The target is a DUF6598 domain-containing protein from rice (Oryza), and the sequence used here may cover just one domain of it. Its binding site combined strand residues with neighboring loops, offering a mix of hydrophobic and charged side chains.

Target sequence: MSLRHGHSIKAVEATIEIKITEGSSDFGARFAARMGGIADEVVLIDSGDRPVPVDGDGVVQISRRVVVVDKDGVLKLNARAWRGNSDGVDVAGEDDAEFTAQSARTSGAILDVGFAKLSVTVFWSLIPFV

The starting design was a minibinder of 63 residues: QSIEEEKKHYMRILFLKQSYEYAKKNGKKLSDSEKIVLANKVYSFLEDKTLEEIKEYIKKVFQ

Its first helix reached target I9, E13 and R65, while its second lay across target I38 and the stretch from R64 to D70. All structures and binding changes here were computed from modelled interfaces, not measured. Each design was built on, and compared with, the best one so far, called the template.

## Design 1

L16I, N40F and E47L together were expected to hurt binding badly, and the model could not place the binder reliably. In the template, L16 touched target V130, N40 hydrogen-bonded to the backbone of target V68, and E47 to that of target R65 and V66. Phenylalanine and leucine side chains cannot make such bonds, a plausible cause.

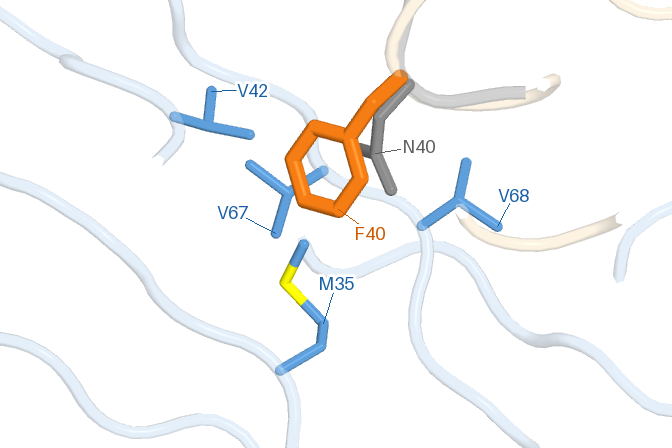
N40F overlaid on the template's pose near target M35, V42 and V68, with the old side chain gray, the new one orange and target residues blue. In every panel, a dashed line is a polar contact in that particular model; a bond that most other predictions lack is treated as absent in the text.

## Design 2

K8Y was expected to hurt. Lysine had formed a salt bridge with target E13, whereas the uncharged tyrosine leaned against target V66. Binder Y43 and E47 also lost contacts, so the new ring apparently did not repay what it displaced.

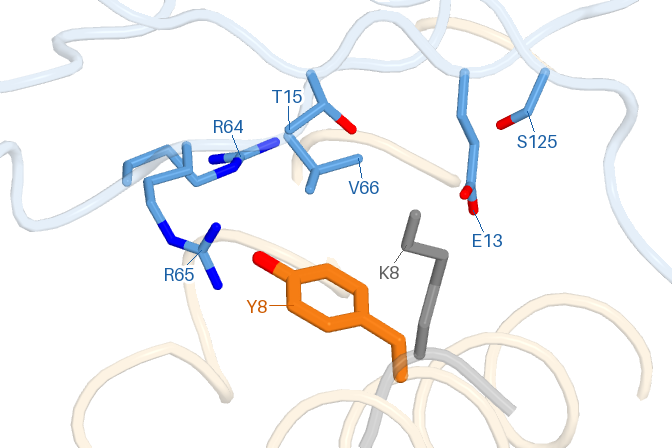
K8Y with target E13, R65 and V66.

## Design 3

Combining S33K, I36V and N40G was expected to hurt severely, and no dependable pose emerged. On the second helix, S33 had grazed target I38, and I36 had rested against target I38, V68 and D70. Valine offers less surface there, while glycine removes N40's hydrogen-bonding side chain altogether.

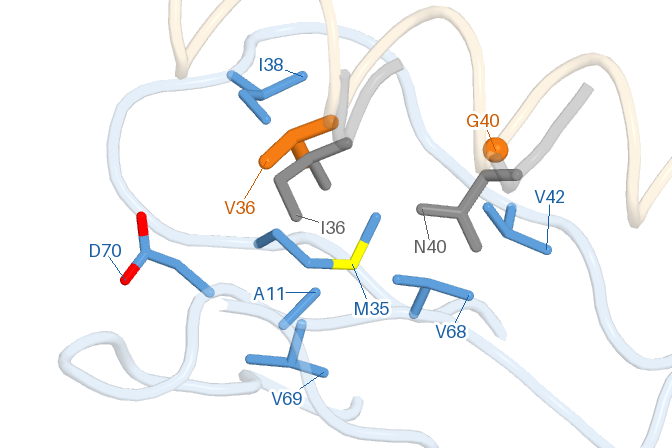
I36V and N40G overlaid on the template's pose near target I38, V68 and D70.

## Design 4

E4Y, F15T and L16G, all in the first helix, were expected to hurt a great deal. Tyrosine lay against target R65 and V66 but gave up E4's salt bridge to R65. Threonine only brushed target I9, where F15 had rested, and glycine lost L16's contact with target V130. Binder E47's hydrogen bonds vanished too, so the damage could have had several sources.

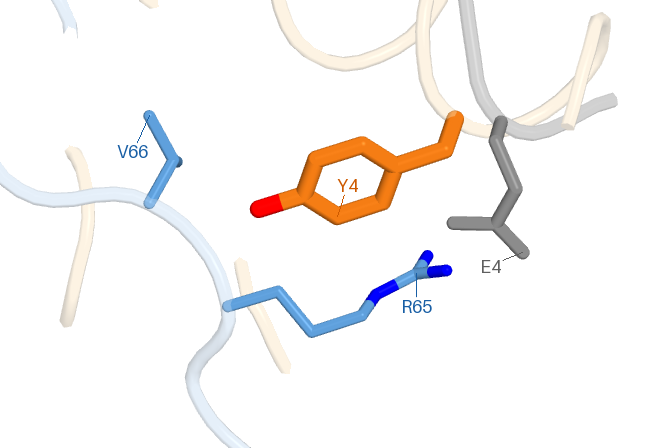
E4Y with target R65 and V66.

## Design 5

E21L alone was expected to hurt considerably. Neither side chain made lasting contact with the target. Binder R12 and F15 gained contact with target F129, while E47 lost its backbone hydrogen bonds. The contacts do not explain how position 21 caused this.

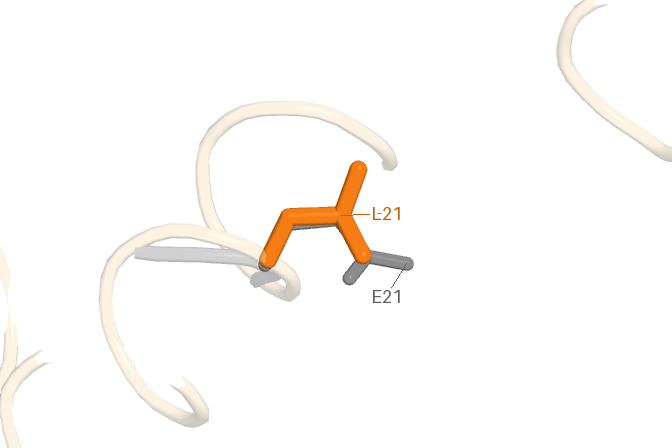
E21L, with the old binder overlaid on the new pose and no target residue close enough to draw.

## Design 6

With A39D, Y43L and E47D, binding was expected to suffer greatly, and the pose was uncertain. Aspartate put a charge where A39 had met hydrophobic target V68. Leucine lacks the hydroxyl that let Y43 bond to target E13, and the shorter D47 may not have reached the target backbone.

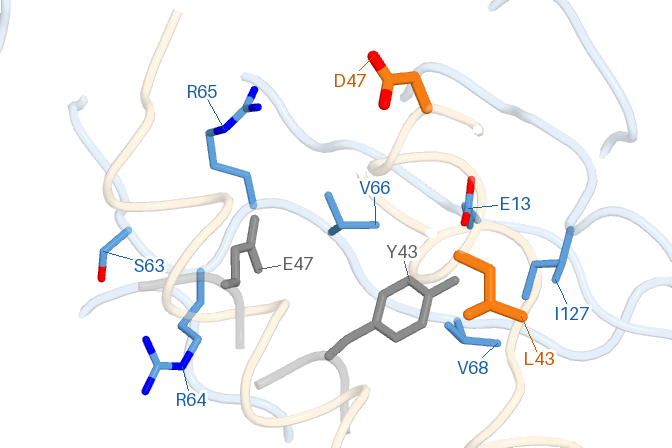
Y43L and E47D overlaid on the template's pose near target E13, R65 and V66.

## Design 7

By itself, A39R was expected to hurt sharply, leaving no trustworthy placement. Alanine's methyl group had sat against target V68 in the middle of the second helix's binding face. A long, charged arginine probably did not fit there.

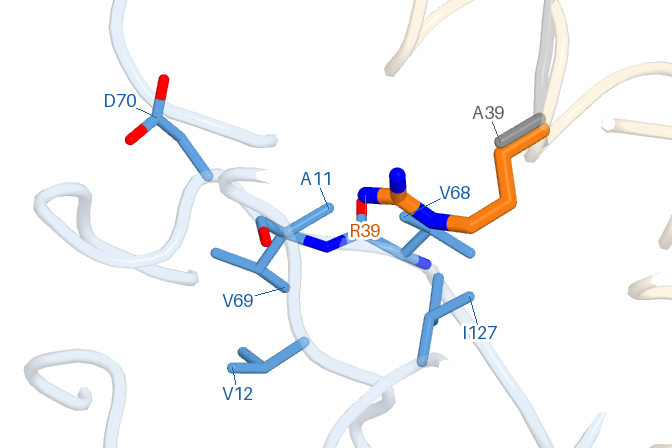
A39R overlaid on the template's pose near target A11, V68 and I127.

## Design 8

R12F, I36H and A39Y were expected to hurt heavily, and the model settled on no clear pose. Phenylalanine cannot keep R12's salt bridge with target E13. The other substitutions brought rings to positions where aliphatic side chains had met target V68, possibly crowding it.

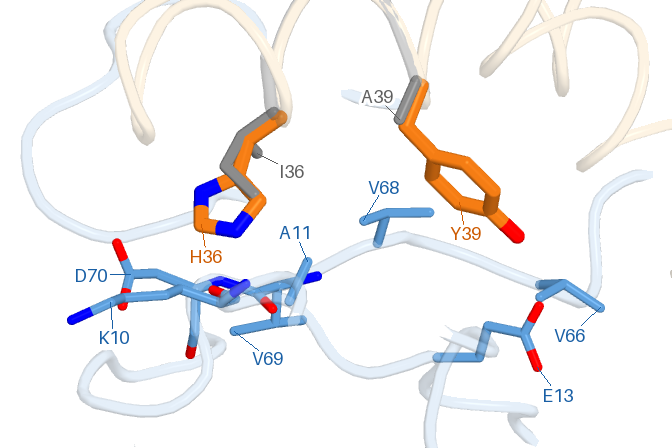
I36H and A39Y overlaid on the template's pose near target A11, V68 and D70.

## Design 9

The trio K8Q, I36F and E47Y was expected to hurt substantially, with the binder's position left in doubt. Glutamine removed K8's charge opposite target E13. Bulky aromatics replaced I36, beside target I38 and V68, and E47, the hydrogen-bonding partner of target R65 and V66. Any of these could have contributed.

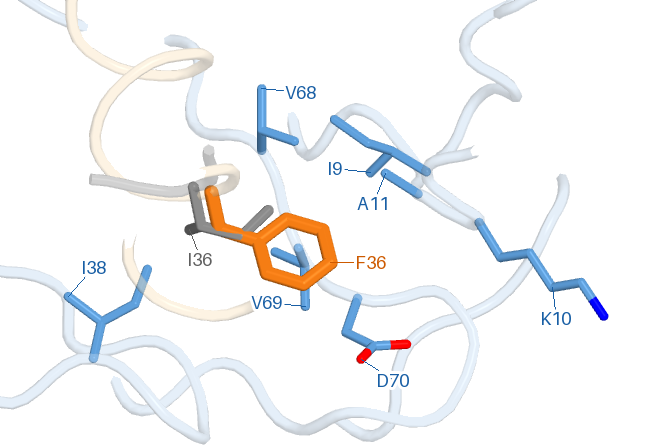
I36F with target I9, I38 and V68.

## Design 10

E4D was expected to hurt. Aspartate kept the charge but, one carbon shorter, seemingly could not reach E4's salt-bridge partner, target R65. Binder I3 picked up target V66, while E47 lost its close fit against both of these target residues.

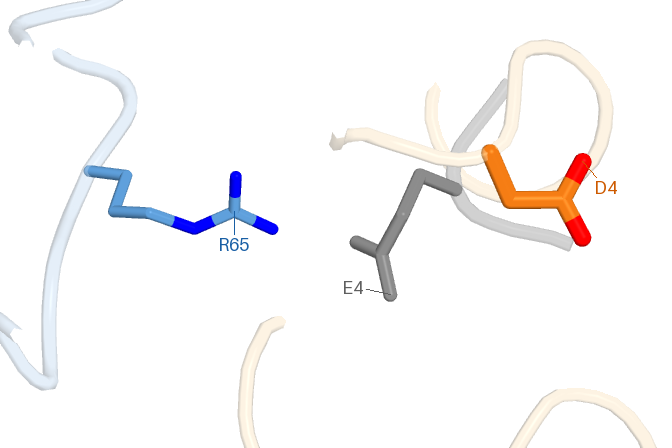
E4D with target R65.

## Design 11

Together, K8L, N40E and S44E were expected to hurt markedly, and no convincing complex formed. S44 had only skimmed target R64, and an acid might seem to suit that arginine. But leucine removed K8's bridge to target E13, and glutamate cannot donate a hydrogen bond to the backbone of target V68 as asparagine can.

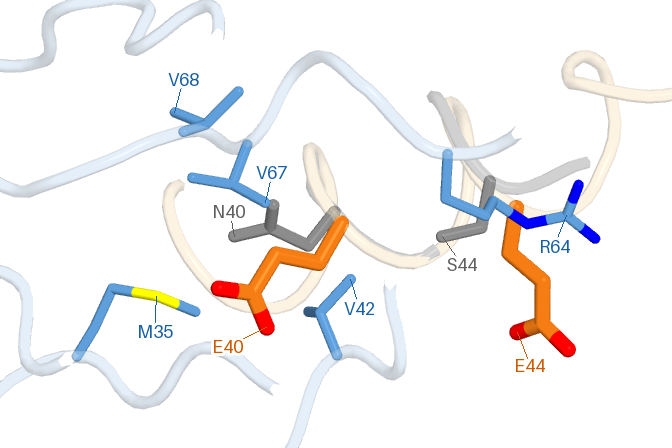
N40E and S44E overlaid on the template's pose near target R64 and V68.

## Design 12

E4A, S33Y and I36V were expected to hurt. Tyrosine made fuller contact with target I38 than serine had. However, alanine gave up the salt bridge to target R65, and valine kept target I38 and D70 but lost V68. Those losses may have outweighed the gain.

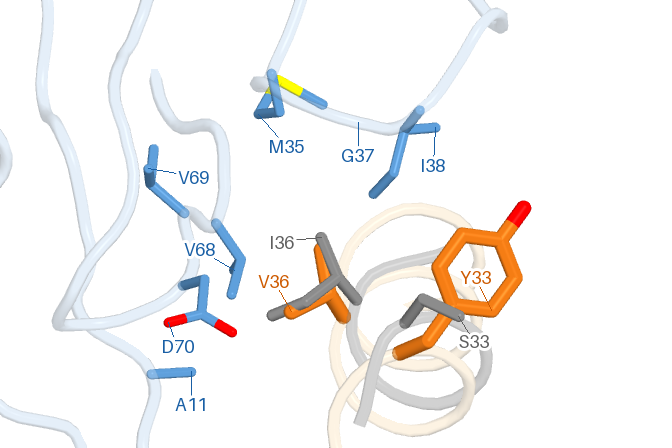
S33Y and I36V with target G37, I38 and V68.

## Design 13

K8E, A39L and N40P were expected to hurt badly, and the pose could not be trusted. Glutamate reversed the charge facing target E13, and leucine added bulk against target V68. Proline removed N40's side-chain hydrogen bonding and tends to break helices.

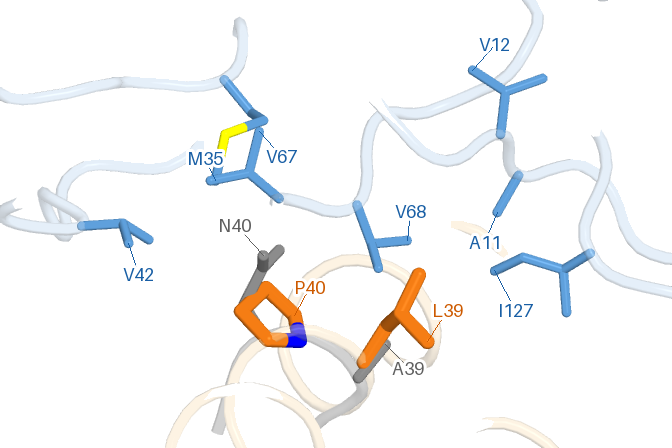
A39L and N40P overlaid on the template's pose near target V42, V67 and V68.

## Design 14

The single substitution F15I was expected to hurt a lot. Phenylalanine had touched target I9, but isoleucine met target F129 instead, and binder E47 lost a contact with target R65. A side chain branched close to the backbone may suit this helix less well, though the contacts hardly account for so large an effect.

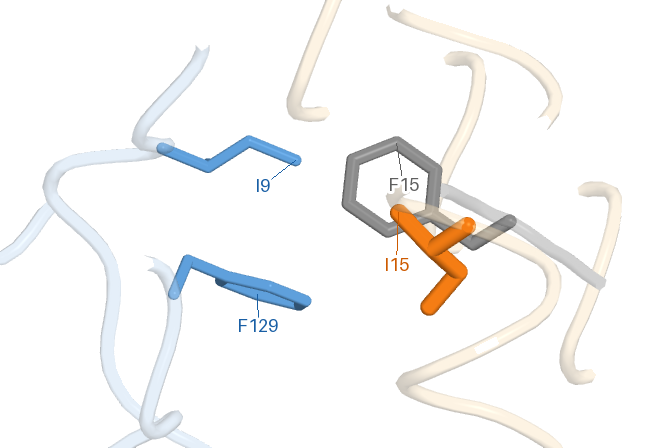
F15I with target I9 and F129.

## Design 15

H9R, F15Y and I36L were expected to help, and this design became the template. H9 had made no lasting contact, whereas arginine formed a salt bridge with target E13 and a hydrogen bond to the backbone of target L126. Leucine kept I36's neighbors and added target V69. Tyrosine gave up F15's contact with target I9.

The pose shifted, bringing binder I13 against target I127, and binder L16 and K17 against target F129. E4's salt bridge and E47's bond to target V66 were lost. The new arginine bonds and wider hydrophobic contact plausibly compensated, but none of the substitutions was tested alone.

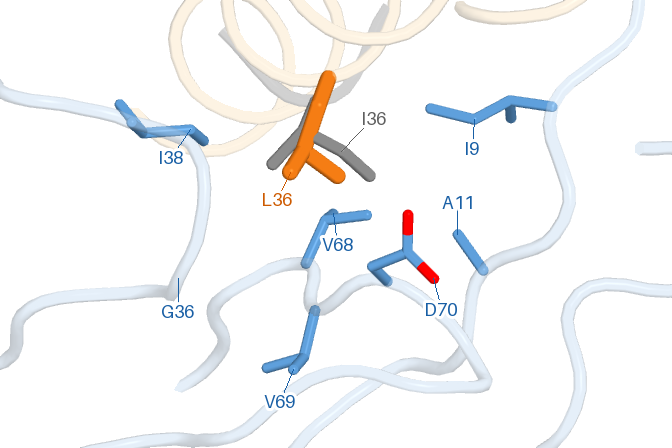
I36L with target I9, I38, V68 and V69.

## Design 16

On the new template, K29I, L36M and N40H were expected to hurt severely, with no reliable pose. K29 lay in a loop without a steady target partner. Methionine is more flexible than L36, and histidine may not have reproduced N40's hydrogen bonds to target R64 and V68.

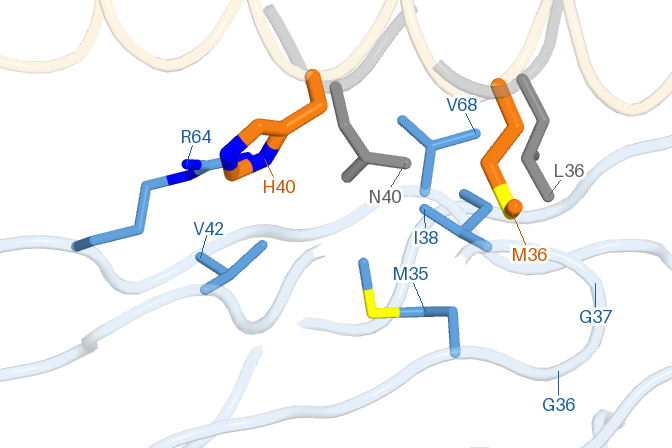
L36M and N40H overlaid on the template's pose near target I38, R64 and V68.

## Design 17

L36N was expected to hurt greatly, and the binder could not be placed with confidence. Leucine had nestled among target I38, V68, V69 and D70. Asparagine is similar in size but polar, suggesting that this mostly greasy patch needed a hydrophobic partner.

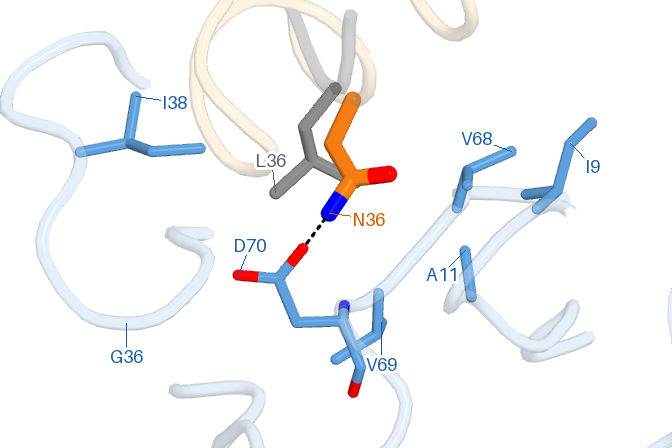
L36N with target I38, V68 and V69.

## Design 18

S44G was expected to help, and it was carried into the template. Serine had hydrogen-bonded to target R64, while glycine only grazed it. Losing a bond does not explain a gain, although removing the side chain may have given that arginine room to settle between binder N40 and E47.

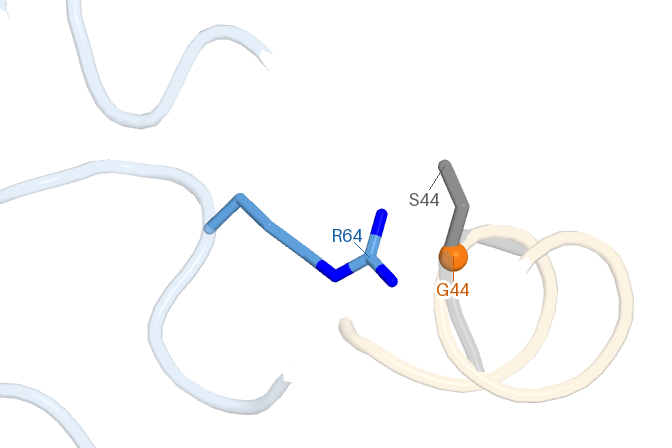
S44G with target R64.

## Design 19

K35M, A39Q and G44D were expected to hurt heavily, leaving the pose unresolved. K35 had lain along target H7 and I9 and hydrogen-bonded to the backbone of target G6, a bond methionine cannot donate. Glutamine added polar bulk against target V68, and aspartate put a side chain back beside target R64.

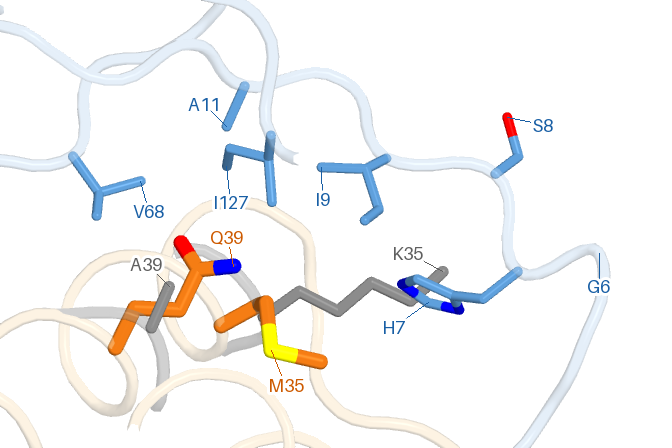
K35M and A39Q with target G6, H7, I9 and V68.

## What this target wants

The best design was design 18, carrying H9R, F15Y, I36L and S44G. Its modelled interface was confident, and it was expected to bind far better than the starting design.

Final sequence: QSIEEEKKRYMRILYLKQSYEYAKKNGKKLSDSEKLVLANKVYGFLEDKTLEEIKEYIKKVFQ

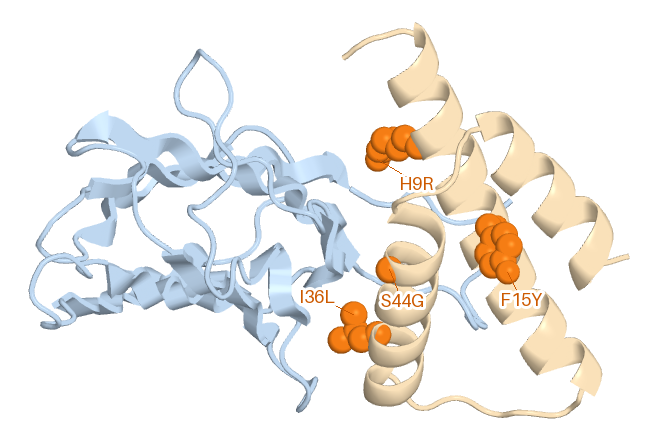
The final complex, with the target pale blue, the binder pale orange and side chains that differ from the start shown as orange spheres.

The predictions favored a hydrophobic core on the binder's second helix: leucine at 36 against target I9, I38, V68 and V69, valine at 37 against target I38, and a small alanine at 39 against target V68. Around it, binder N40 bonded to the backbone of target V68, Y43 to target E13, and K35 to the backbone of target G6. E47 paired with target R64 and R65, and glycine was preferred to serine at 44.

On the first helix, the predictions favored positive charge toward target E13, supplied by R9 and R12, with binder I13 and K17 covering target I127 to F129.

They argued against a polar residue at binder position 36, anything larger at 39, isoleucine at 15, and replacing K8 or even the non-contacting E21. Every design that replaced N40, Y43 or E47 was also expected to hurt badly, although those substitutions always came with others, so their individual costs remain unknown.